Shaping a nanobody against a DUF5348 protein from Nocardiopsis

A tryptophan presented its broad indole ring from a helix of the target, a DUF5348 domain-containing protein from Nocardiopsis, possibly represented here by a single domain. Nonpolar and charged side chains shared that helix, with strands and loops nearby. Plausible as they may seem, the structures and binding effects described here were all computed, and none was measured.

Target sequence: MTGTLITKKSDIPASGRLGVWQGGEFSWYPHDAHEGYYYCQILGDGGDVVWRTTFDGRFLRELIMWKVERGLFRRRCEPLHTTQQVTRDR

Starting nanobody: QVKLEESGGGLVQAGRSLRLSCAASEHFFSLDVMGWFRQAPGKERESVAVIPTDPGRTSYADSVKGRFTISRDNAKKTLYLQMNSLKPEDTAVYYCAAVSADFFGSASWGQGTQVTVSS

Computed backbone of the complex, before any changes:
């Protein structure tokens, strides 16, 4: 169990993944050209990217907190990708 | 997609007030997060005030706390930003934005309205 429990805005890491209530996943990571901005996306249950955008960090943190507080996102934030663990699954 | 249009910007003297409005093309009552953003010349666009659909959880940038108030009128499908005690550093293009209630909608942005505060 490597995730961070999000209870306040300062718990939100610079990148991560949160489960979505009805399935799928919200993820974000720093923009490669615009400091303080983040690529954000939602993956559906099938793994398809269904939504992608860019937000500044203040709005992103408020969005995440609102969705977590309303139970629309799970509180446990996993690392964006645990590539070191992929081969272990098989 | 919700279409958003800002209005109410202009040139004002420091210490005066403006109220910005953001009209929406359709209802935005669901679990949306809405906000006002601004971009000053030579700077990145920053969030100024954020309001979720639950009215109890507004949030403000430190530089505007106590001076700016975000509010929404659901019947009029309008988001407001009341800007009091304006300072020259508040000069920027102001945008409203909304994230749709479902997880498959994207963010919507207005065109922006210029606010210029002279000293």
């Amino acid at each position: 169990m490597t995730g961070t429990l999000i209870t306040k805005k300062s718990d939100i890491p610079a990148s991560g993944r949160l489960g979505v209530w009805q399935g799928g996943e919200f993820s974000w990571y720093p923009h490669d050209a615009h400091e303080g901005y983040y690529y954000c996306q939602i993956l559906g249950d099938g793994g398809d990217v269904v939504w992608r955008t860019t937000f500044d960090g203040r709005f992103l943190r408020e969005l995440i907190m609102w969705k977590v507080e309303r139970g629309l996102f799970r509180r446990r934030c996993e690392p964006l990708h645990t590539t070191q663990q992929v081969t272990r699954d098989r | 997609q919700v279409k958003l249009e800002e209005s109410g910007g202009g040139l004002v003297q420091a210490g005066r007030s403006l109220r910005l409005s953001c009209a929406a093309s359709e209802h935005f009552f669901s679990l949306d997060v809405m906000g006002w953003f601004r971009q000053a010349p030579g700077k990145e666009r920053e969030s100024v005030a954020v309001i979720p659909t639950d009215p109890g959880r507004t949030s403000y940038a430190d530089s505007v706390k106590g001076r700016f108030t975000i509010s929404r009128d659901n019947a009029k499908k309008t988001l407001y930003l009341q800007m009091n005690s304006l300072k020259p550093e508040d000069t920027a293009v102001y945008y409203c934005a909304a994230v749709s209630a479902d997880f498959f909608g994207s963010a919507s942005w207005g065109q922006g309205t210029q606010v210029t505060v002279s000293s």

Residues were numbered sequentially along each chain, without an antibody numbering scheme. In the starting model, the tryptophan, target W66, met binder V33, P52 and D54. Target F59 lay against binder V33, F37, S47, V50 and V99, while the binder's CDR3 loop reached strand residues V20, V50 and W51 of the target. Every substitution was made in the binder, and each design was compared with the template, the best sequence up to that point.

The first design combined D54M in CDR2 with S106L in CDR3, and computed binding went down. The aspartate had rested against target W66 and the serine against target W51. Nonpolar side chains might seem natural partners for tryptophans, but the variant could not be placed with confidence, and neither substitution could be blamed individually.

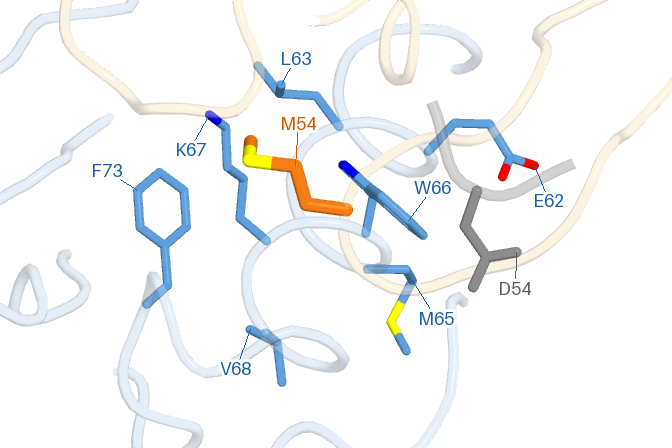
D54M laid onto the template's pose near target M65, W66 and K67, with the old side chain gray, the new one orange and target residues blue. The close-ups each come from a single predicted structure, whose polar contacts are dashed; the text follows the consensus of the predictions, so the two can differ.

S106D alone also gave a predicted loss. It put a negative charge where the small, neutral serine had touched target W51. That charge may have been poorly accommodated in this version of the loop, although no reliable pose emerged to show it.

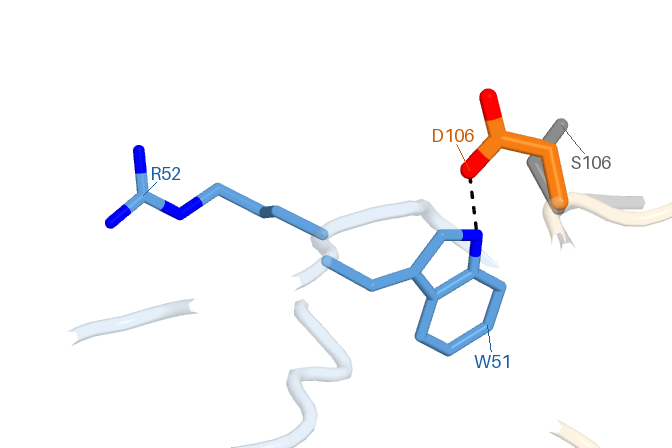
S106D beside target W51 and R52.

Pairing D54G with F104D brought a large predicted loss. Glycine removed the side chain that had met target W66, and aspartate replaced a CDR3 ring that had lain against target V50. Giving up both contacts may have been too costly, but the variant's position on the target was uncertain.

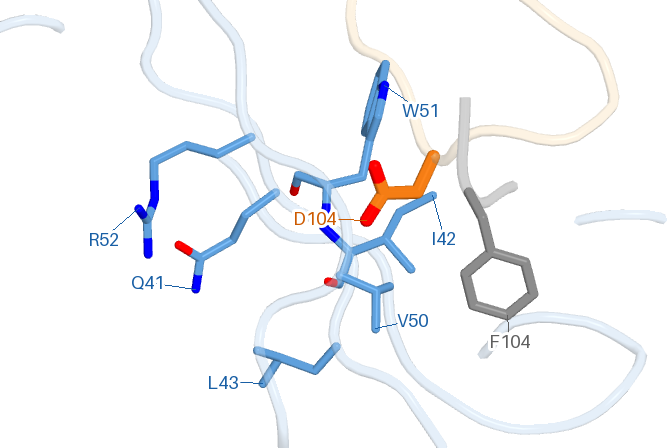
F104D laid onto the template's pose near target I42, V50 and W51.

With G35D and V99F, computed binding fell steeply. G35 in CDR1 had made no consistent contact, whereas V99 in CDR3 had fitted against target F59 and L63. The model settled on no convincing arrangement. Added charge and bulk near this nonpolar patch were both possible causes.

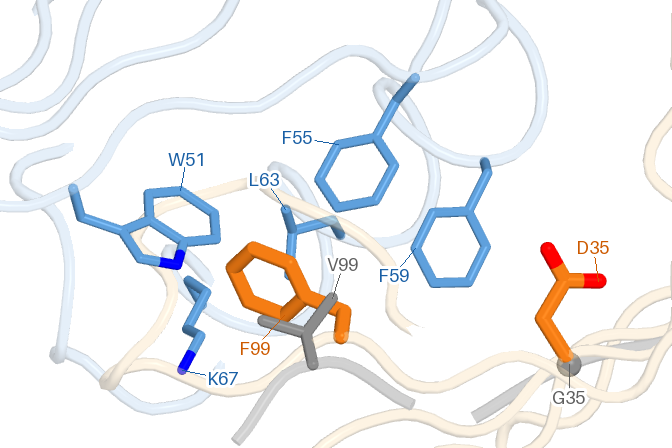
V99F and G35D laid onto the template's pose near target F55, F59 and L63.

L31T in CDR1 left computed binding about the same. Leucine had lacked a steady partner, and threonine only grazed target W66 and R70. Elsewhere, binder A101 and D102 gained contacts with target W66 and K67, while binder S47, D54 and S59 lost contacts. These shifts may have cancelled, and L31 was retained.

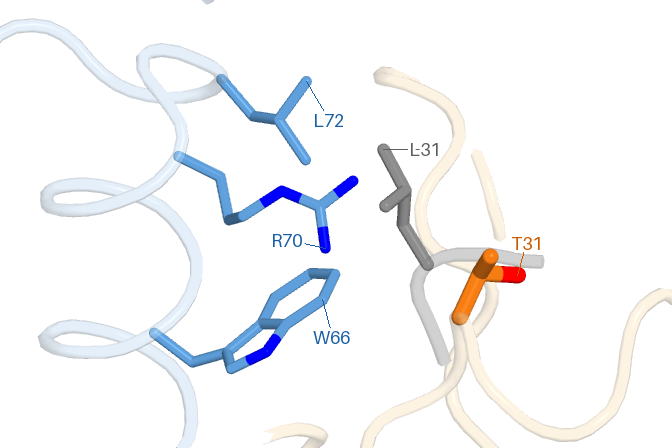
L31T near target W66, R70 and L72.

G35W was expected to hurt badly, and it yielded no dependable pose. Although the glycine had no regular target partner, both designs that gave it a side chain had now fared poorly. The likely inference was that this position had little room to spare, either within the nanobody or at the interface.

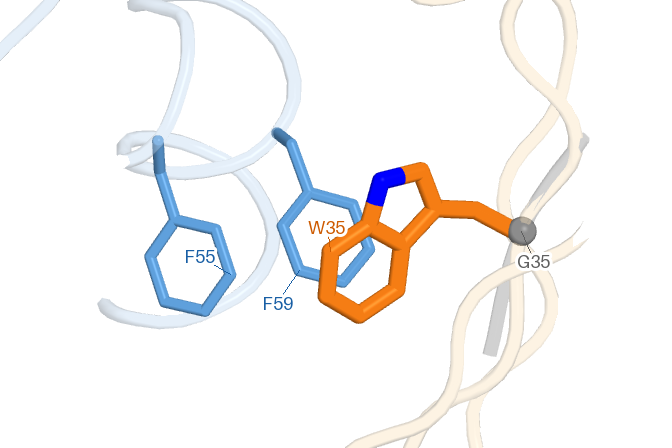
G35W laid onto the template's pose near target F55 and F59.

D54G together with G105E lowered computed binding. The first again removed a side chain from target W66, and the second added charge to a CDR3 position that had only brushed target W51. With no trustworthy pose, the contacts could not separate their effects.

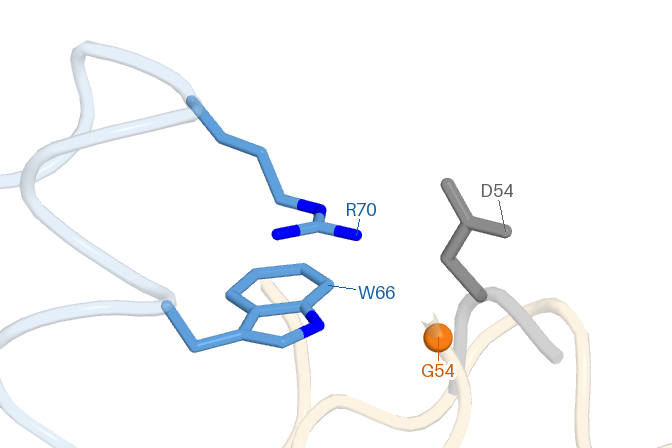
D54G near target W66 and R70.

L31Y and T53V produced no appreciable predicted change. Tyrosine, like leucine, found no stable partner, and CDR2 position 53 exchanged a faint contact with target W66 for one with target R70. Both positions appeared peripheral, and neither substitution was kept.

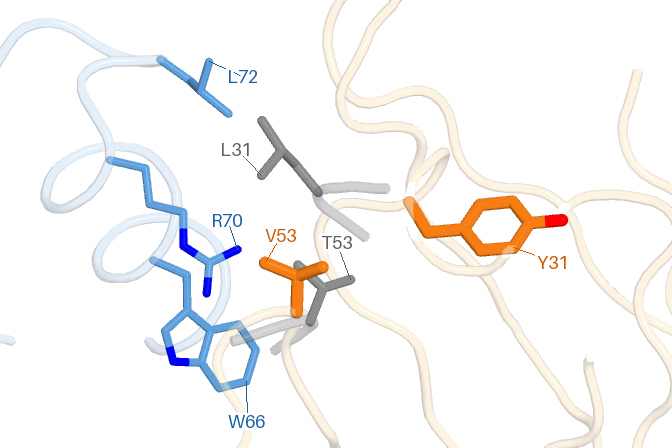
T53V and L31Y near target W66, R70 and L72.

A large predicted loss followed V33S with F103M. V33 in CDR1 had spanned target F59, L63 and W66, and F103 in CDR3 had touched target V20. A small, polar serine would be expected to cover the helix poorly, but the variant's pose was unresolved and methionine's share of the loss unknown.

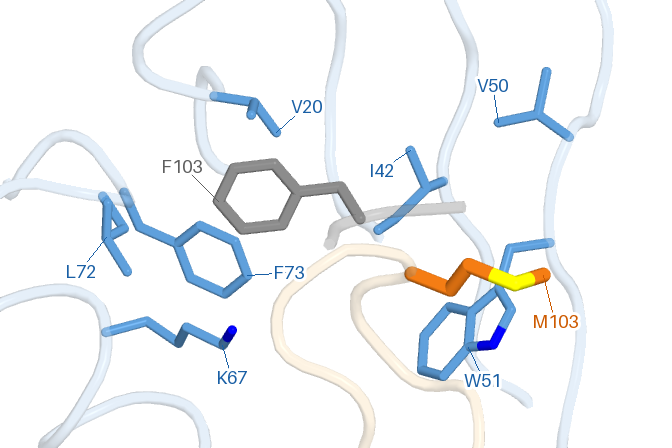
F103M laid onto the template's pose near target V20, I42 and L72.

V99W made computed binding go down. Valine's compact fit against target F59 and L63 gave way to an uncertain placement. Along with the earlier design containing V99F, this suggested that an aromatic ring was too large here, however well its chemistry matched the patch.

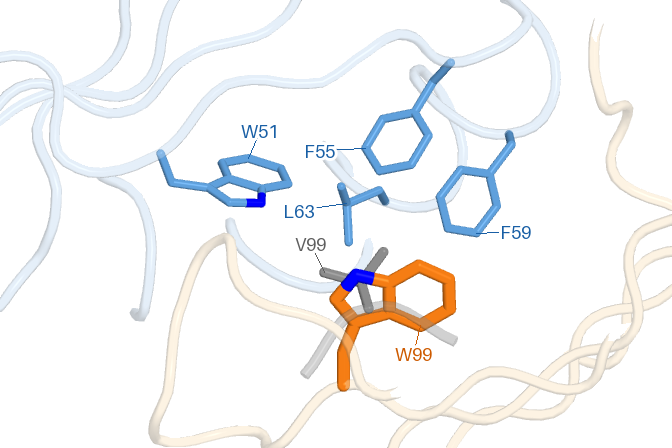
V99W among target W51, F55, F59 and L63.

F103P gave a predicted gain and became the template. Phenylalanine had touched target V20, whereas proline lay against target loop residues W21 and L72. Neighboring binder F104 picked up target V20 and G24. Because proline restricts the backbone, it may have favored a CDR3 shape that seated both residues well.

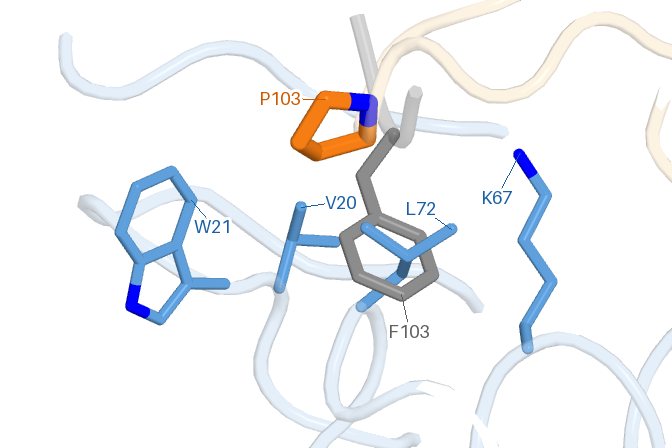
F103P near target V20, W21 and L72, with the old binder laid onto the new pose.

On this template, S59W in CDR2 caused a steep drop in computed binding. Serine had been hydrogen bonding with target R58, including through the backbone. Tryptophan removed the hydroxyl and probably crowded this close polar junction, though no credible pose was available to confirm that.

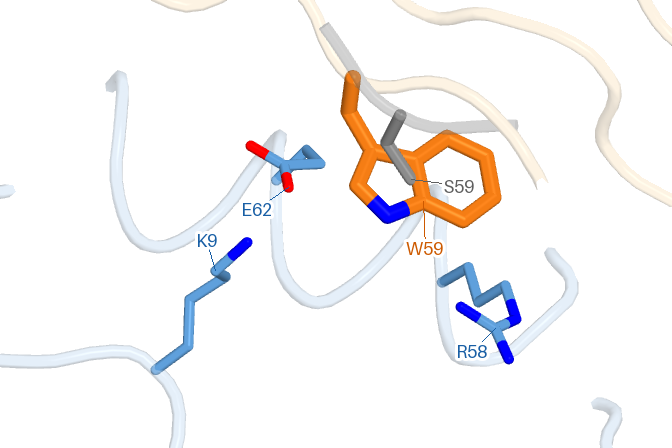
S59W near target R58 and E62.

T53V with A107M was expected neither to help nor to hurt. Position 53 lost its faint contacts with target W66 and R70, while methionine in CDR3 extended alanine's contact with target F55 to include F59. Binder P103 gained target Q22, but binder F104 and S106 lost target G24 and W51, respectively. This apparent trade was not carried forward.

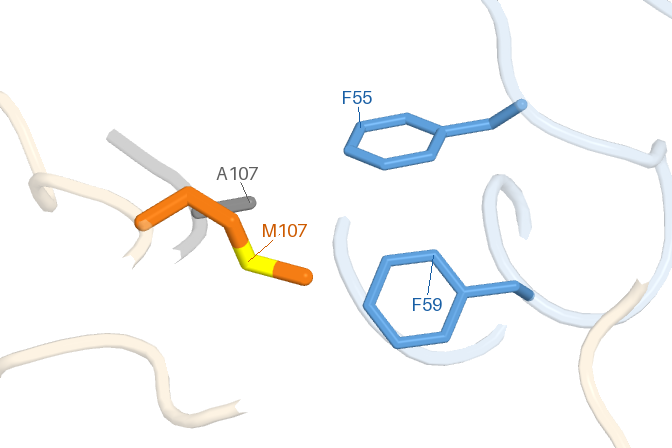
A107M beside target F55 and F59.

F104R and S106F raised computed binding, and both entered the template. Arginine kept only target V50 from F104's broad set of partners, while the new phenylalanine met target V50 as well as W51. Binder T53 gained a hydrogen bond to target R70, and binder A107 reached target W51. The ring at 106 may have replaced some packing lost at 104, but neither substitution was tested alone.

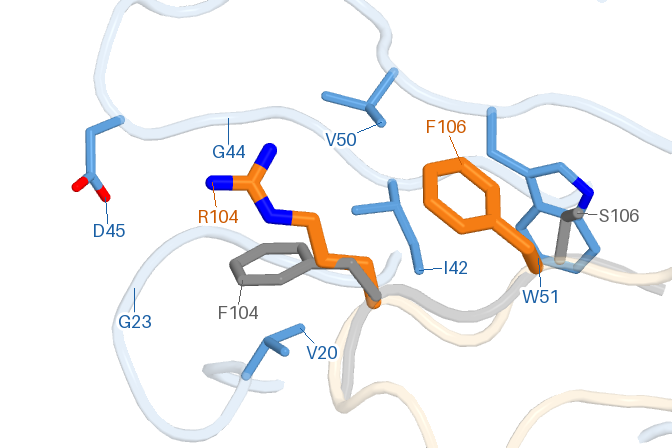
F104R and S106F near target V20, I42, V50 and W51.

V33M was expected to help, and it was adopted. In the template, valine touched only target W66, whereas the longer, flexible methionine reached target F59, E62, L63 and W66. Binder S59 gained hydrogen bonds to target R58 and E62, although binder D32 lost its salt bridge to target K67 and its backbone bond to target W66. Fuller coverage of the helix apparently outweighed such losses.

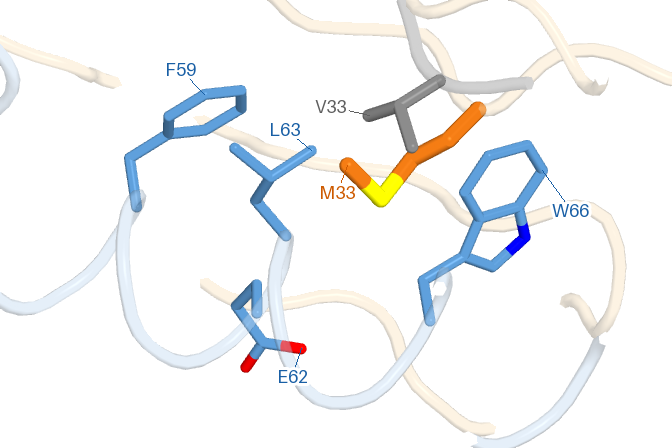
V33M against target F59, E62, L63 and W66.

M33V combined with F106I sent computed binding sharply down. Position 33 shrank back to touching only target W66, and binder S59 lost its backbone hydrogen bond to target R58. Isoleucine still met target W51, as phenylalanine had. The contacts pointed toward the loss of methionine, without excluding a cost from isoleucine.

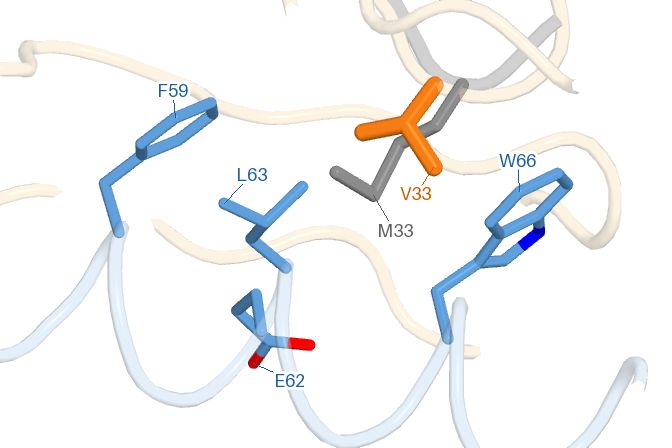
M33V against target F59, E62, L63 and W66.

A101L and F106D yielded a predicted gain and formed the next template. In CDR3, leucine kept alanine's contact with target W66 and extended to target R70, while aspartate remained against target W51. Binder V48 and R104 gained backbone hydrogen bonds to target R58 and W51, respectively, though binder S100 and W109 lost contacts. Aspartate at 106 had hurt in the starting sequence, so either its new surroundings suited it or leucine compensated for it.

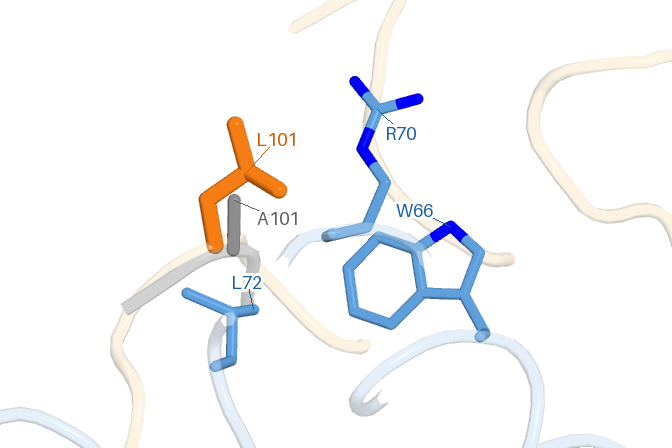
A101L beside target W66, R70 and L72.

G105Y resulted in a predicted loss. Glycine had only skimmed target W51 and K67, and tyrosine made a backbone hydrogen bond to the latter. However, binder P103 left target W21 for V20, and binder V48 and V50 lost their contacts with target R58 and E62, respectively. The larger residue seemed to disturb the seating of the loop and beyond.

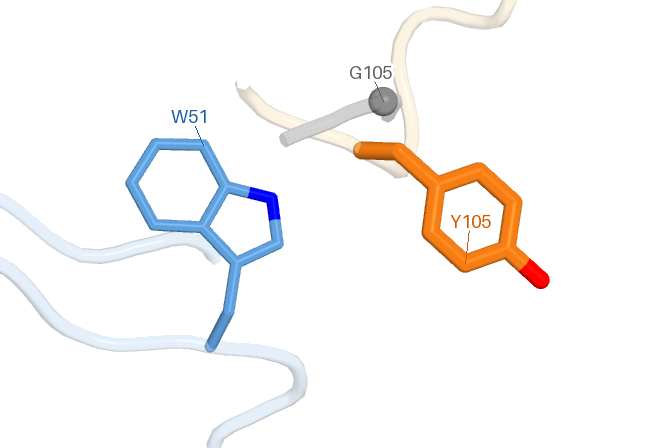
G105Y beside target W51.

M33V with P103F produced a large predicted loss and no well-defined pose. It removed methionine's coverage of the helix, along with proline's contacts with target W21 and L72 and its backbone bond to target K67. The result agreed with the earlier gains from introducing each residue separately.

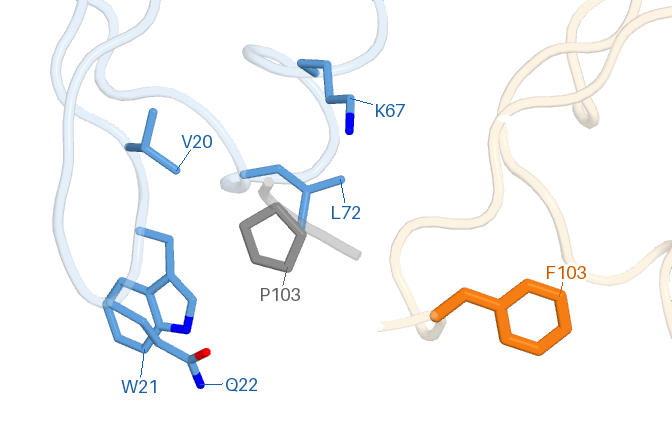
P103F laid onto the template's pose near target W21, K67 and L72.

The best design overall therefore carried V33M, A101L, F103P, F104R and S106D. Its computed binding was far better than that of the start, and its interface was modelled with confidence.

Final nanobody: QVKLEESGGGLVQAGRSLRLSCAASEHFFSLDMMGWFRQAPGKERESVAVIPTDPGRTSYADSVKGRFTISRDNAKKTLYLQMNSLKPEDTAVYYCAAVSLDPRGDASWGQGTQVTVSS

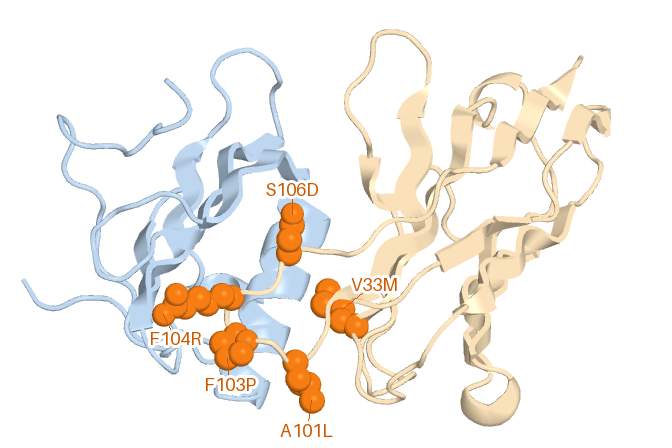
The whole final complex, with the target pale blue, the binder pale orange and side chains that differ from the start as orange spheres.

The predictions favored close nonpolar coverage of target F59, L63 and W66. This came from a long, flexible methionine at binder position 33 and a compact valine at 99, supported by binder F37, V50 and L101. Around that patch, binder S47 hydrogen bonded to target D56 and R58, binder S59 to target R58 and E62, and binder R57 formed a salt bridge with target E69. Of these polar positions, only 59 was varied.

In CDR3, the predictions favored proline at 103, against target W21 and L72, with backbone hydrogen bonds from the loop to target K67 and W51. Binder R104 ended up against target I42 and hydrogen bonded to the backbone of target G23, while binder D106 met target W51, but both had arrived in paired substitutions. The changes to avoid, on this computed evidence, were bulky rings at binder positions 35, 59, 99 and 105 and a shorter side chain at 33.